Target, a YlxR domain-containing protein from Actinomycetes: MEPVRTCIGCRQRSEKSALLRVIEVDGRVEPDLSGSAPGRGAWLHPTPECCNEAVKRRAFGRALRAEITNTDTITQRLNG

Starting antibody Fv: VH: EVQLVESGGGLVQPKGSLKLSCAASGFTFSDYNMNWVRQAPGKGLEWVARIVSLGKIVVTYYADSVKDRFTISRDDSQSMLYLQMNNLKTEDTAMYYCVRYEKGYWGQGTSVTVSS VL: DIQMTQSPASLSASVGETVTITCRASGNIDKYLAWFQQKQGKSPQLLVYNANKLADGVPSRFSGSGSGTQYSLKINSLQPEDFGSYYCQHSYLLPWTFGGGTKLEIK

In silico complex, binder last:
């Protein structure tokens, strides 16, 4: 069975291996590079389009159930 | 302190191959996505390829003009970025730059000339 | 794909003048736009990112503006070291594309 998650940017289902897990740290959205950081996570295609859409829709805060005050780290990591 | 130094350019005949290298220093190479951008003589800039490395995720992207002919790769243990160029065409003649787009770091470039 | 149309292709101006270079995207890029300067024989250098933010070390006489599909780079009080080529580039979605460039020559 292939684990499947929904991308919070484009809202399409994908295999977990094609998605980046992100987490909230002190109001920032950060990539969970290990995939195993504790706490609530959300899943995102590692593309500029999906990251930018998630920012535009304020999807990170909703998915992580946290107040997000800084998306610069994740956008710089994916768009840079 | 950030330095990107390209090498491996030269003169090659059409349908030939070349492998470009980029030695990176001054930053934790594995934390950054990397790109190749080229500039034909007297022309503008063209993005060529991108490699995204985010933990266990490694994904590559190519401009249509080079897809299926070029392969971008990286060796994080040696802080090296590569571009394998196969089936070269005269329109591939350009200065090739190694680029870390985050904060705008570019190497000095390496010249590739594809000519009979 | 999003195409960037940059104008003018070339520009001649005197030291002390103010110049403006424009880029139009064929679709919305939501301020994911950068400006680069390339001096002859050198690699490009980042001037502006996210449409209006100056990169570290860039003089304040440079400024970027715009939203949606239309963007501009303004250089106030042109200096001799400002001549060279200028490129816009979007990072909104792949493929990333550059404008055709503007060659700025000092009279």
């Amino acid at each position: 069975m292939e684990p499947v998650r929904t991308c919070i940017g484009c809202r399409q289902r994908s295999e977990k291996s094609a998605l980046l897990r992100v987490i909230e740290v002190d109001g920032r959205v950060e990539p969970d590079l290990s995939g195993s950081a504790p706490g609530r996570g959300a899943w995102l295609h590692p593309t500029p389009e999906c990251c930018n859409e998630a920012v535009k829709r304020r999807a990170f805060g909703r998915a992580l159930r946290a107040e997000i005050t800084n998306t610069d780290t994740i956008t710089q990591r994916l768009n840079g | 302190e950030v330095q990107l130094v390209e090498s491996g350019g030269g003169l090659v005949q059409p349908k030939g191959s070349l492998k470009l290298s980029c030695a990176a220093s001054g930053f934790t190479f594995s934390d950054y996505n990397m790109n190749w951008v080229r500039q034909a003589p007297g022309k503008g800039l063209e993005w060529v390829a991108r490699i995204v490395s985010l933990g266990k995720i490694v994904v590559t992207y190519y401009a249509d003009s080079v897809k299926d002919r070029f392969t971008i790769s990286r060796d994080d243990s040696q802080s090296m970025l590569y571009l394998q160029m196969n089936n070269l065409k005269t329109e591939d003649t350009a200065m090739y730059y190694c680029v870390r787009y985050e904060k705008g770091y570019w190497g000095q470039g390496t010249s590739v000339t594809v000519s009979s | 794909d999003i195409q960037m149309t940059q104008s003018p292709a070339s520009l001649s101006a005197s030291v002390g003048e103010t110049v403006t270079i424009t880029c139009r995207a064929s679709g919305n890029i939501d301020k994911y736009l950068a400006w680069f300067q390339q001096k002859q024989g050198k690699s490009p250098q980042l001037l502006v990112y996210n449409a209006n933010k100056l990169a570290d070390g860039v003089p304040s006489r440079f400024s970027g503006s715009g939203s949606g599909t239309q963007y501009s780079l303004k250089i106030n009080s042109l200096q001799p070291e400002d001549f060279g080529s200028y490129y816009c580039q979007h990072s909104y979605l792949l493929p990333w594309t550059f404008g055709g460039g503007t060659k700025l020559e000092i009279k």

H: and L: mark heavy- and light-chain residues, numbered sequentially along each chain; unprefixed residues belong to the target. Every structure and outcome here is a computed prediction, with no affinity measured.

The site centers on the end of the target sequence, Gln76 to Gly80, where H:Asp31, H:Asn33 and H:Arg50 form hydrogen bonds. Beside it, H:Leu54 covers the hydrophobic Leu20 and Leu33. The light chain meets the helix carrying Pro48, Asn52 and Lys56. Each variant is built on, and compared with, the template, the best design so far.

## Variant 1: H:Arg50 and L:Asp30

With proline in place of H:Arg50 and glutamine in place of L:Asp30, predicted binding falls far below the template's. No reliable pose emerges. Proline cannot reproduce arginine's hydrogen bonds to the backbone of Leu78 and Gly80, and glutamine lacks the charge that pairs aspartate with Lys56. Either loss could be responsible.

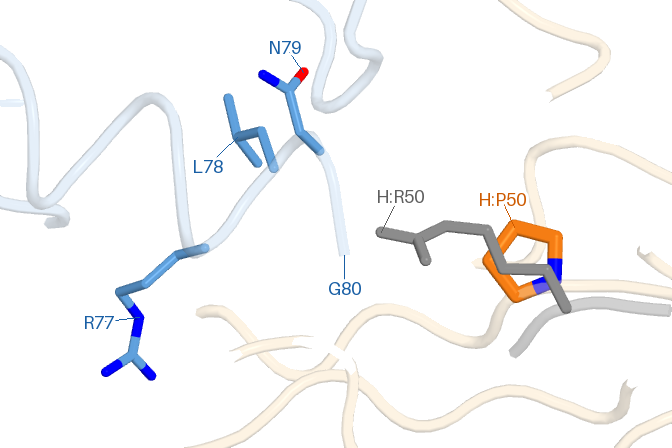
Proline in place of H:Arg50 near Leu78 and Gly80, with the old side chain gray, the new orange and target residues blue. Dashes in these pictures mark polar contacts in a single prediction; only those that persist from model to model count as bonds in the text.

## Variant 2: H:Asp31 and H:Tyr101

The binder receives lysine in place of H:Asp31 and leucine in place of H:Tyr101. No net effect on binding is predicted. H:31 bonds to Arg77 through its own backbone, which probably explains why it tolerates charge reversal. Leucine rests against Gly80 as tyrosine does.

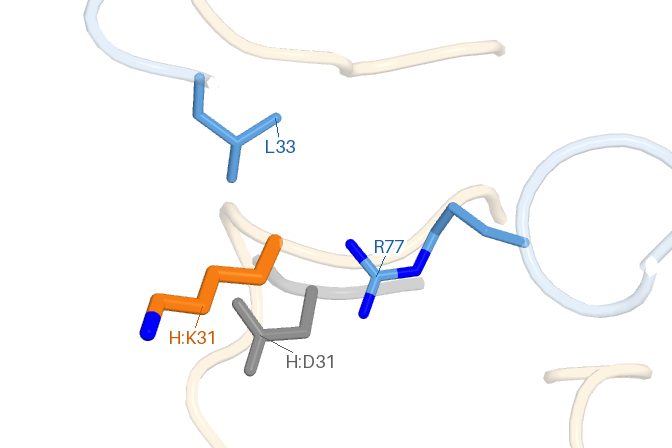
Lysine in place of H:Asp31, with Leu33 and Arg77.

## Variant 3: H:Leu54

Phenylalanine in place of H:Leu54 leaves predicted affinity about the same. The ring keeps leucine's contacts with Leu20, Leu33 and Arg77 and also reaches Pro46. The patch appears to accept either hydrophobic shape.

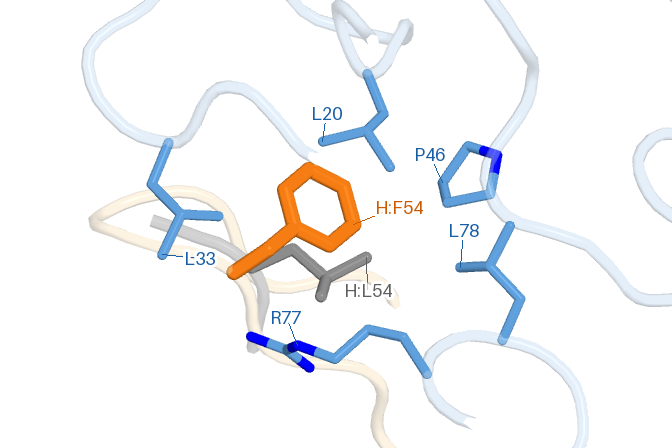
Phenylalanine in place of H:Leu54, with Leu20, Leu33, Pro46 and Arg77.

## Variant 4: L:Tyr32

The variant with aspartate in place of L:Tyr32 is predicted to underperform the template severely. Tyrosine both packs against Asn52 and hydrogen-bonds to it, whereas the mutant has no dependable pose. A short, charged side chain probably cannot replace the ring's surface.

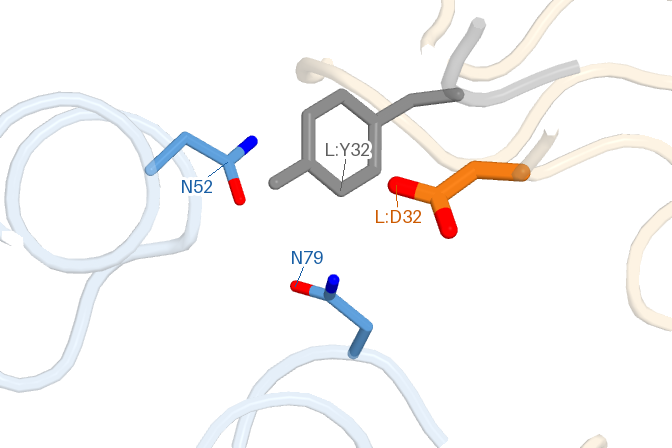
Aspartate in place of L:Tyr32, with Asn52 and Asn79.

## Variant 5: H:Asn33

The mutation is glutamine in place of H:Asn33, and modelled binding is impaired. Asparagine bonds to the backbone of Arg77; glutamine's placement is uncertain. It offers the same amide one carbon farther out, suggesting that reach matters.

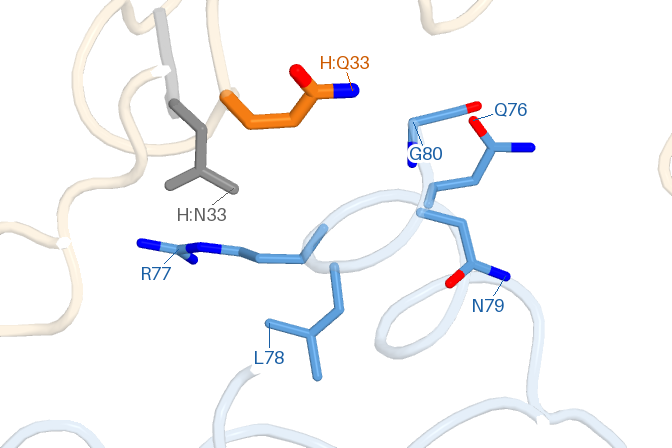
Glutamine in place of H:Asn33, beside Gln76 to Gly80.

## Variant 6: H:Asn33

Histidine in place of H:Asn33 lowers predicted affinity. Again the complex cannot be modelled with confidence. Histidine can donate a hydrogen bond, but its bulkier ring may not fit asparagine's approach to Arg77.

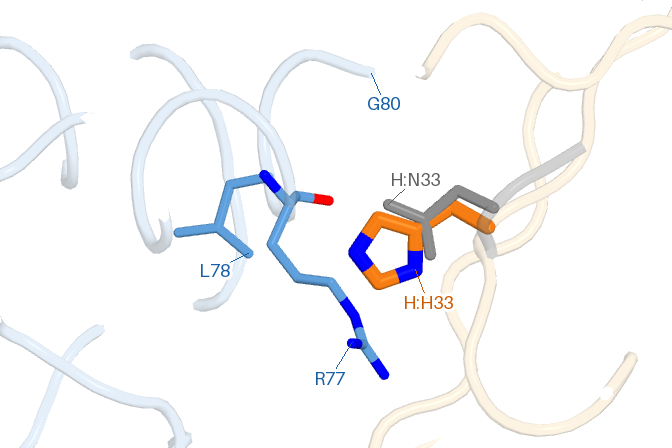
Histidine in place of H:Asn33, with Arg77, Leu78 and Gly80.

## Variant 7: H:Ser53

With arginine in place of H:Ser53, predicted binding parallels the template's. Both residues only graze Arg77, so the longer side chain seems to find no partner. Neighboring H:Leu54 loses Leu33 without evident cost.

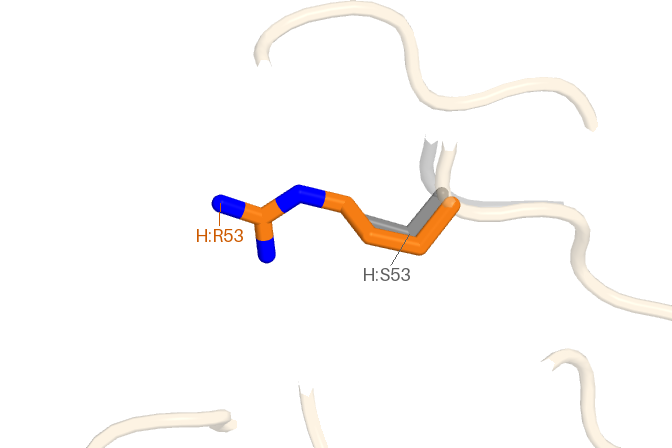
Arginine in place of H:Ser53, with no target residue near enough to draw.

## Variant 8: H:Tyr101

The binder takes tryptophan in place of H:Tyr101, with no net change in computed binding. The larger ring still lies on Gly80, while L:Trp96 loses contact with Asn79. Extra bulk apparently gains little against glycine.

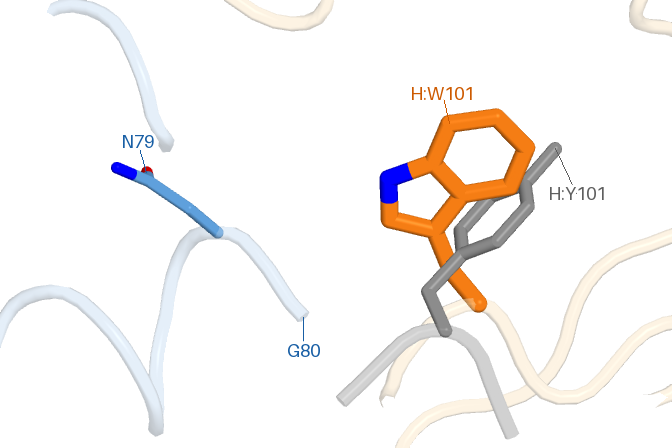
Tryptophan in place of H:Tyr101, with Asn79 and Gly80.

## Variant 9: L:Ser91 and L:Leu93

Arginine in place of L:Ser91 and serine in place of L:Leu93 together raise predicted affinity. Arginine, like its predecessor, only skims Pro48, Asn52 and Asn79. The new serine packs against Glu49, which leucine hardly reaches, and L:Tyr92 gains a hydrogen bond to Glu53, although H:Leu54 loses Leu33. A smaller L:93 may let the loop settle closer, but the contributions cannot be separated. Both mutations enter the template.

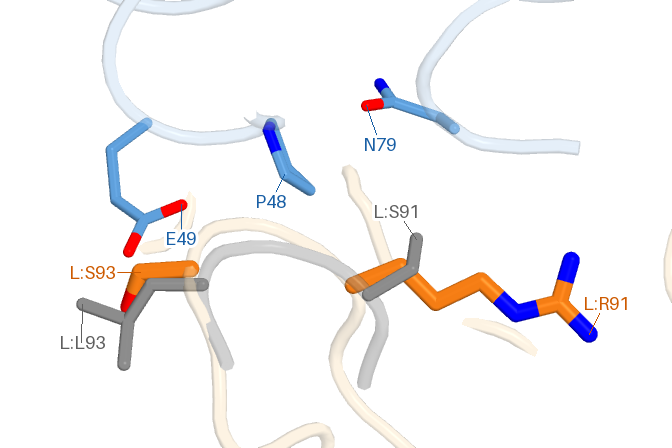
Arginine in place of L:Ser91 and serine in place of L:Leu93, with Pro48, Glu49 and Asn79.

## Variant 10: H:Ile57

The variant with leucine in place of H:Ile57 outperforms the template in predicted binding. In the current template, isoleucine merely brushes Leu19. Leucine packs against Ala18, Leu20 and Pro46, and H:Leu54 regains Leu33. Moving the branch farther from the backbone seems to suit this hydrophobic surface. Leucine is kept.

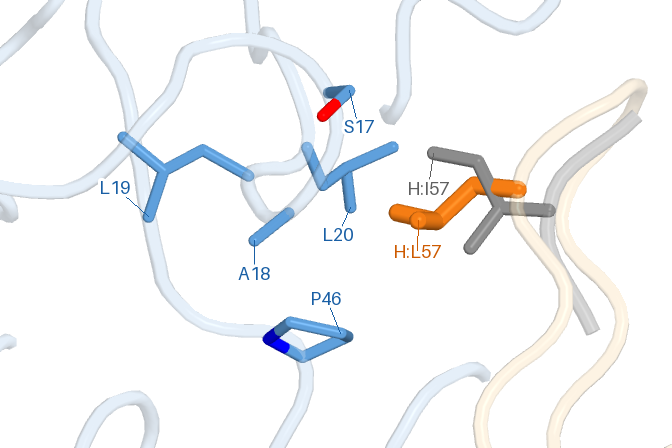
Leucine in place of H:Ile57, with Ala18, Leu19, Leu20 and Pro46.

## Variant 11: H:Ser53, H:Leu54 and H:Leu57

This variant has glycine in place of H:Ser53, asparagine in place of H:Leu54 and methionine in place of H:Leu57. Predicted binding suffers. The backbone hydrogen bond that H:Ser53 now makes to Arg77 disappears, as does H:Asn33's bond to that residue. Asparagine gives up leucine's packing on Leu20, Leu33, Arg77 and Leu78, retaining only a faint touch on Leu33. Methionine keeps Leu20 and trades Ala18 and Pro46 for Leu19. Despite a new H:Glu102–Arg77 salt bridge, lost hydrophobic cover is a plausible cause, though no mutation is isolated.

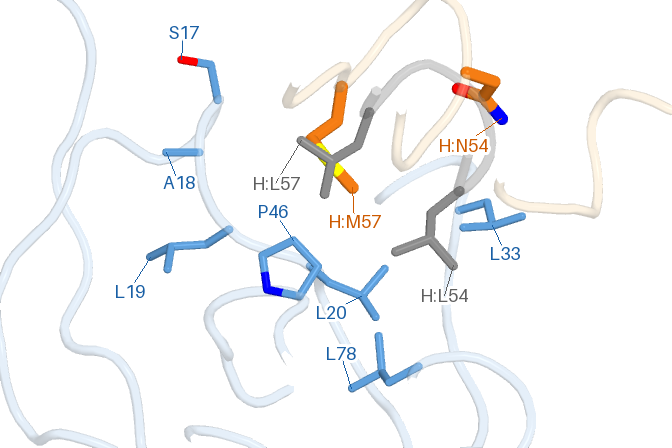
Methionine in place of H:Leu57 and asparagine in place of H:Leu54, with Leu19, Leu20, Leu33 and Leu78.

## Variant 12: H:Ser53 and H:Tyr101

Arginine in place of H:Ser53 with lysine in place of H:Tyr101 lowers expected affinity. Lysine keeps Gly80 and adds packing and a hydrogen bond at Asn79, but H:53 and H:Asn33 lose their bonds to Arg77. Arginine at H:53 is neutral in the earlier template, so the cost may come from lysine or from the changed surroundings.

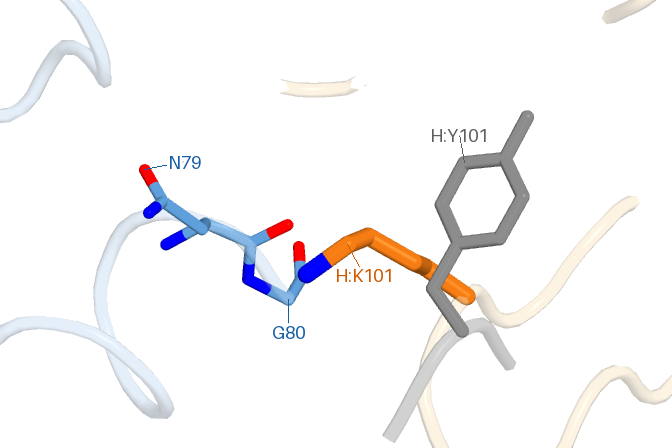
Lysine in place of H:Tyr101, with Asn79 and Gly80.

## Variant 13: H:Asp31

With glutamate in place of H:Asp31, modelled binding matches the template's. The backbone bond to Arg77 fades to a marginal contact, while L:Arg91 and L:Tyr92 gain hydrogen bonds to Asn52 and Glu49, respectively. These shifts may offset each other.

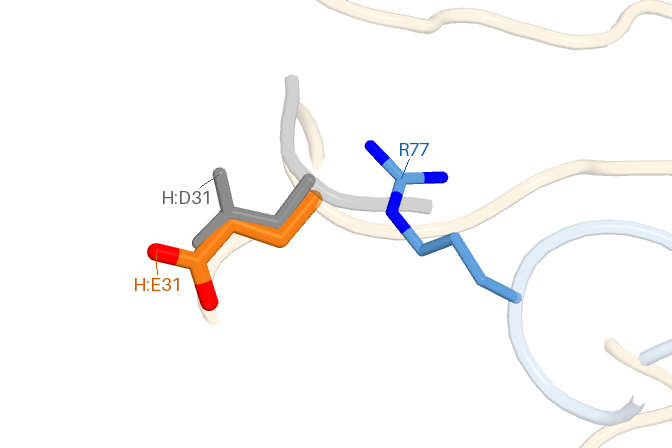
Glutamate in place of H:Asp31, with Arg77.

## Variant 14: L:Trp96

The binder takes phenylalanine in place of L:Trp96, and predicted binding is enhanced. Both rings pack on Pro48 and Asn79, and H:Glu102 loses Gly80, so the contacts do not explain the gain. The smaller ring may simply fit better. It joins the template.

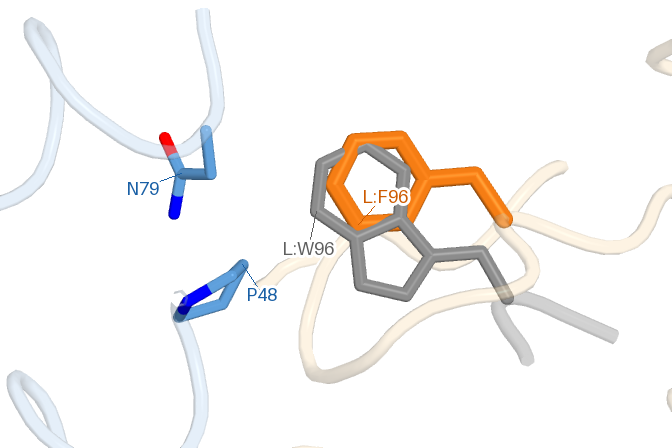
Phenylalanine in place of L:Trp96, with Pro48 and Asn79.

## Variant 15: H:Tyr101 and L:Tyr32

Phenylalanine in place of both H:Tyr101 and L:Tyr32 raises computed affinity. Each ring loses its hydroxyl. L:Phe32 packs on Thr75, where the template's tyrosine only skims Asn52, Thr75 and Asn79. L:Arg91 settles against Asn79, while H:101 loosens from Gly80 and H:Leu54 loses Leu78. These mixed changes offer no single explanation. Both mutations carry forward.

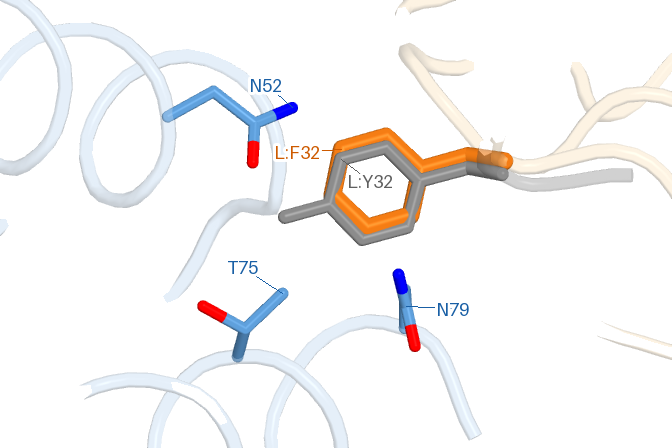
Phenylalanine in place of L:Tyr32, with Asn52, Thr75 and Asn79.

## Variant 16: L:Phe32

The variant with tyrosine in place of L:Phe32 parallels the template in predicted binding. Either ring packs on Thr75. The hydroxyl thus seems unimportant here, pointing to H:Phe101 as the likelier source of the preceding gain. The template keeps phenylalanine.

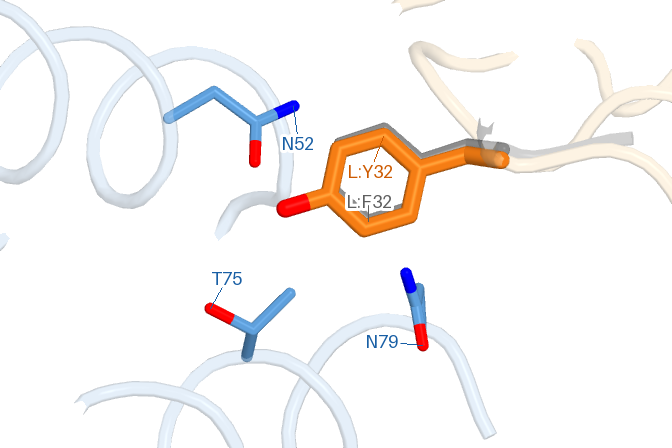
Tyrosine in place of L:Phe32, with Asn52, Thr75 and Asn79.

## Variant 17: L:Phe96

The mutation is tyrosine in place of L:Phe96, and predicted binding is impaired. Tyrosine keeps Pro48 but exchanges packing on Asn79 for a hydrogen bond to its backbone. A salt bridge also appears between L:Lys53 and Asp72. Since phenylalanine beats tryptophan too, this spot may prefer a compact ring with no polar group to bury.

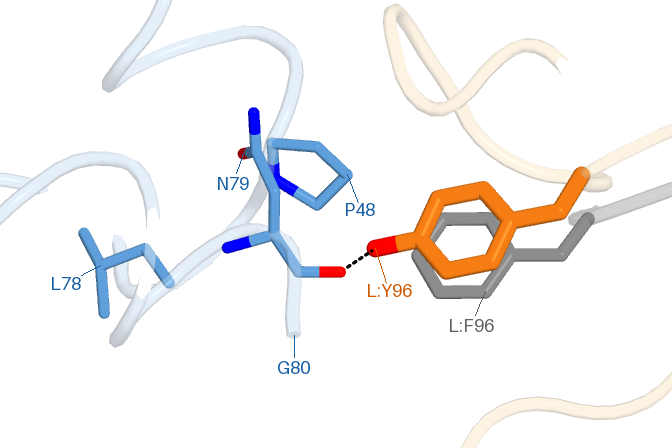
Tyrosine in place of L:Phe96, with Pro48, Leu78, Asn79 and Gly80.

## Variant 18: H:Leu54, H:Glu102 and L:Ser93

Phenylalanine in place of H:Leu54, lysine in place of H:Glu102 and alanine in place of L:Ser93 together raise predicted affinity. The ring adds Pro31 and Leu78 to leucine's contacts. Lysine keeps Gly80 but leaves Gln76, and alanine stays against Glu49. H:Val52 gains Pro46, while H:Leu57 shifts from Ala18 and Pro46 toward Leu19. Broader hydrophobic cover may help, but phenylalanine alone is neutral in variant 3, so the credit belongs to the combination. All three are kept.

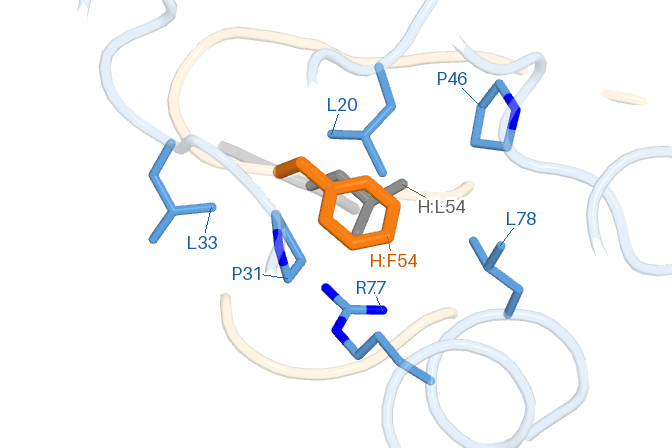
Phenylalanine in place of H:Leu54, with Leu20, Pro31, Leu33, Arg77 and Leu78.

## The resulting design

Variant 18 is the best overall, with a confidently modelled interface and predicted binding far better than the starting design's.

Final sequence: VH: EVQLVESGGGLVQPKGSLKLSCAASGFTFSDYNMNWVRQAPGKGLEWVARIVSFGKLVVTYYADSVKDRFTISRDDSQSMLYLQMNNLKTEDTAMYYCVRFKKGYWGQGTSVTVSS VL: DIQMTQSPASLSASVGETVTITCRASGNIDKFLAWFQQKQGKSPQLLVYNANKLADGVPSRFSGSGSGTQYSLKINSLQPEDFGSYYCQHRYALPFTFGGGTKLEIK

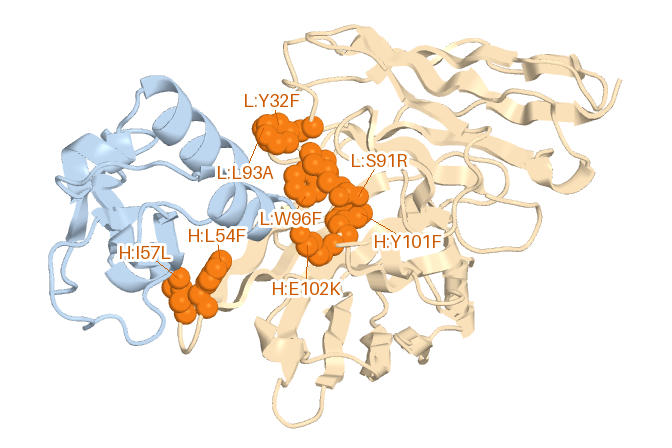
The final complex, with the target pale blue, the binder pale orange and side chains that differ from the start as orange spheres.

## What the target wants

The predictions favor well-placed hydrogen-bond donors against the backbone from Arg77 to Gly80. Asparagine at H:33 fares better than glutamine or histidine. H:Arg50 also looks worth preserving, although it is only changed together with L:Asp30. H:31 tolerates either charge.

On the patch around Leu20 and Leu33, they favor leucine or phenylalanine at H:54 and leucine at H:57. Phenylalanine is preferred at L:96, against Pro48, and probably at H:101, against Gly80. L:32 takes either phenylalanine or tyrosine. A small L:93 beside Glu49, L:Arg91 and H:Lys102 are supported only in combinations.

The predictions argue against aspartate at L:32, tyrosine at L:96 and, less certainly, a polar H:54 or lysine at H:101. An added hydrogen bond or salt bridge does not by itself signal better predicted binding, particularly when packing is lost in exchange.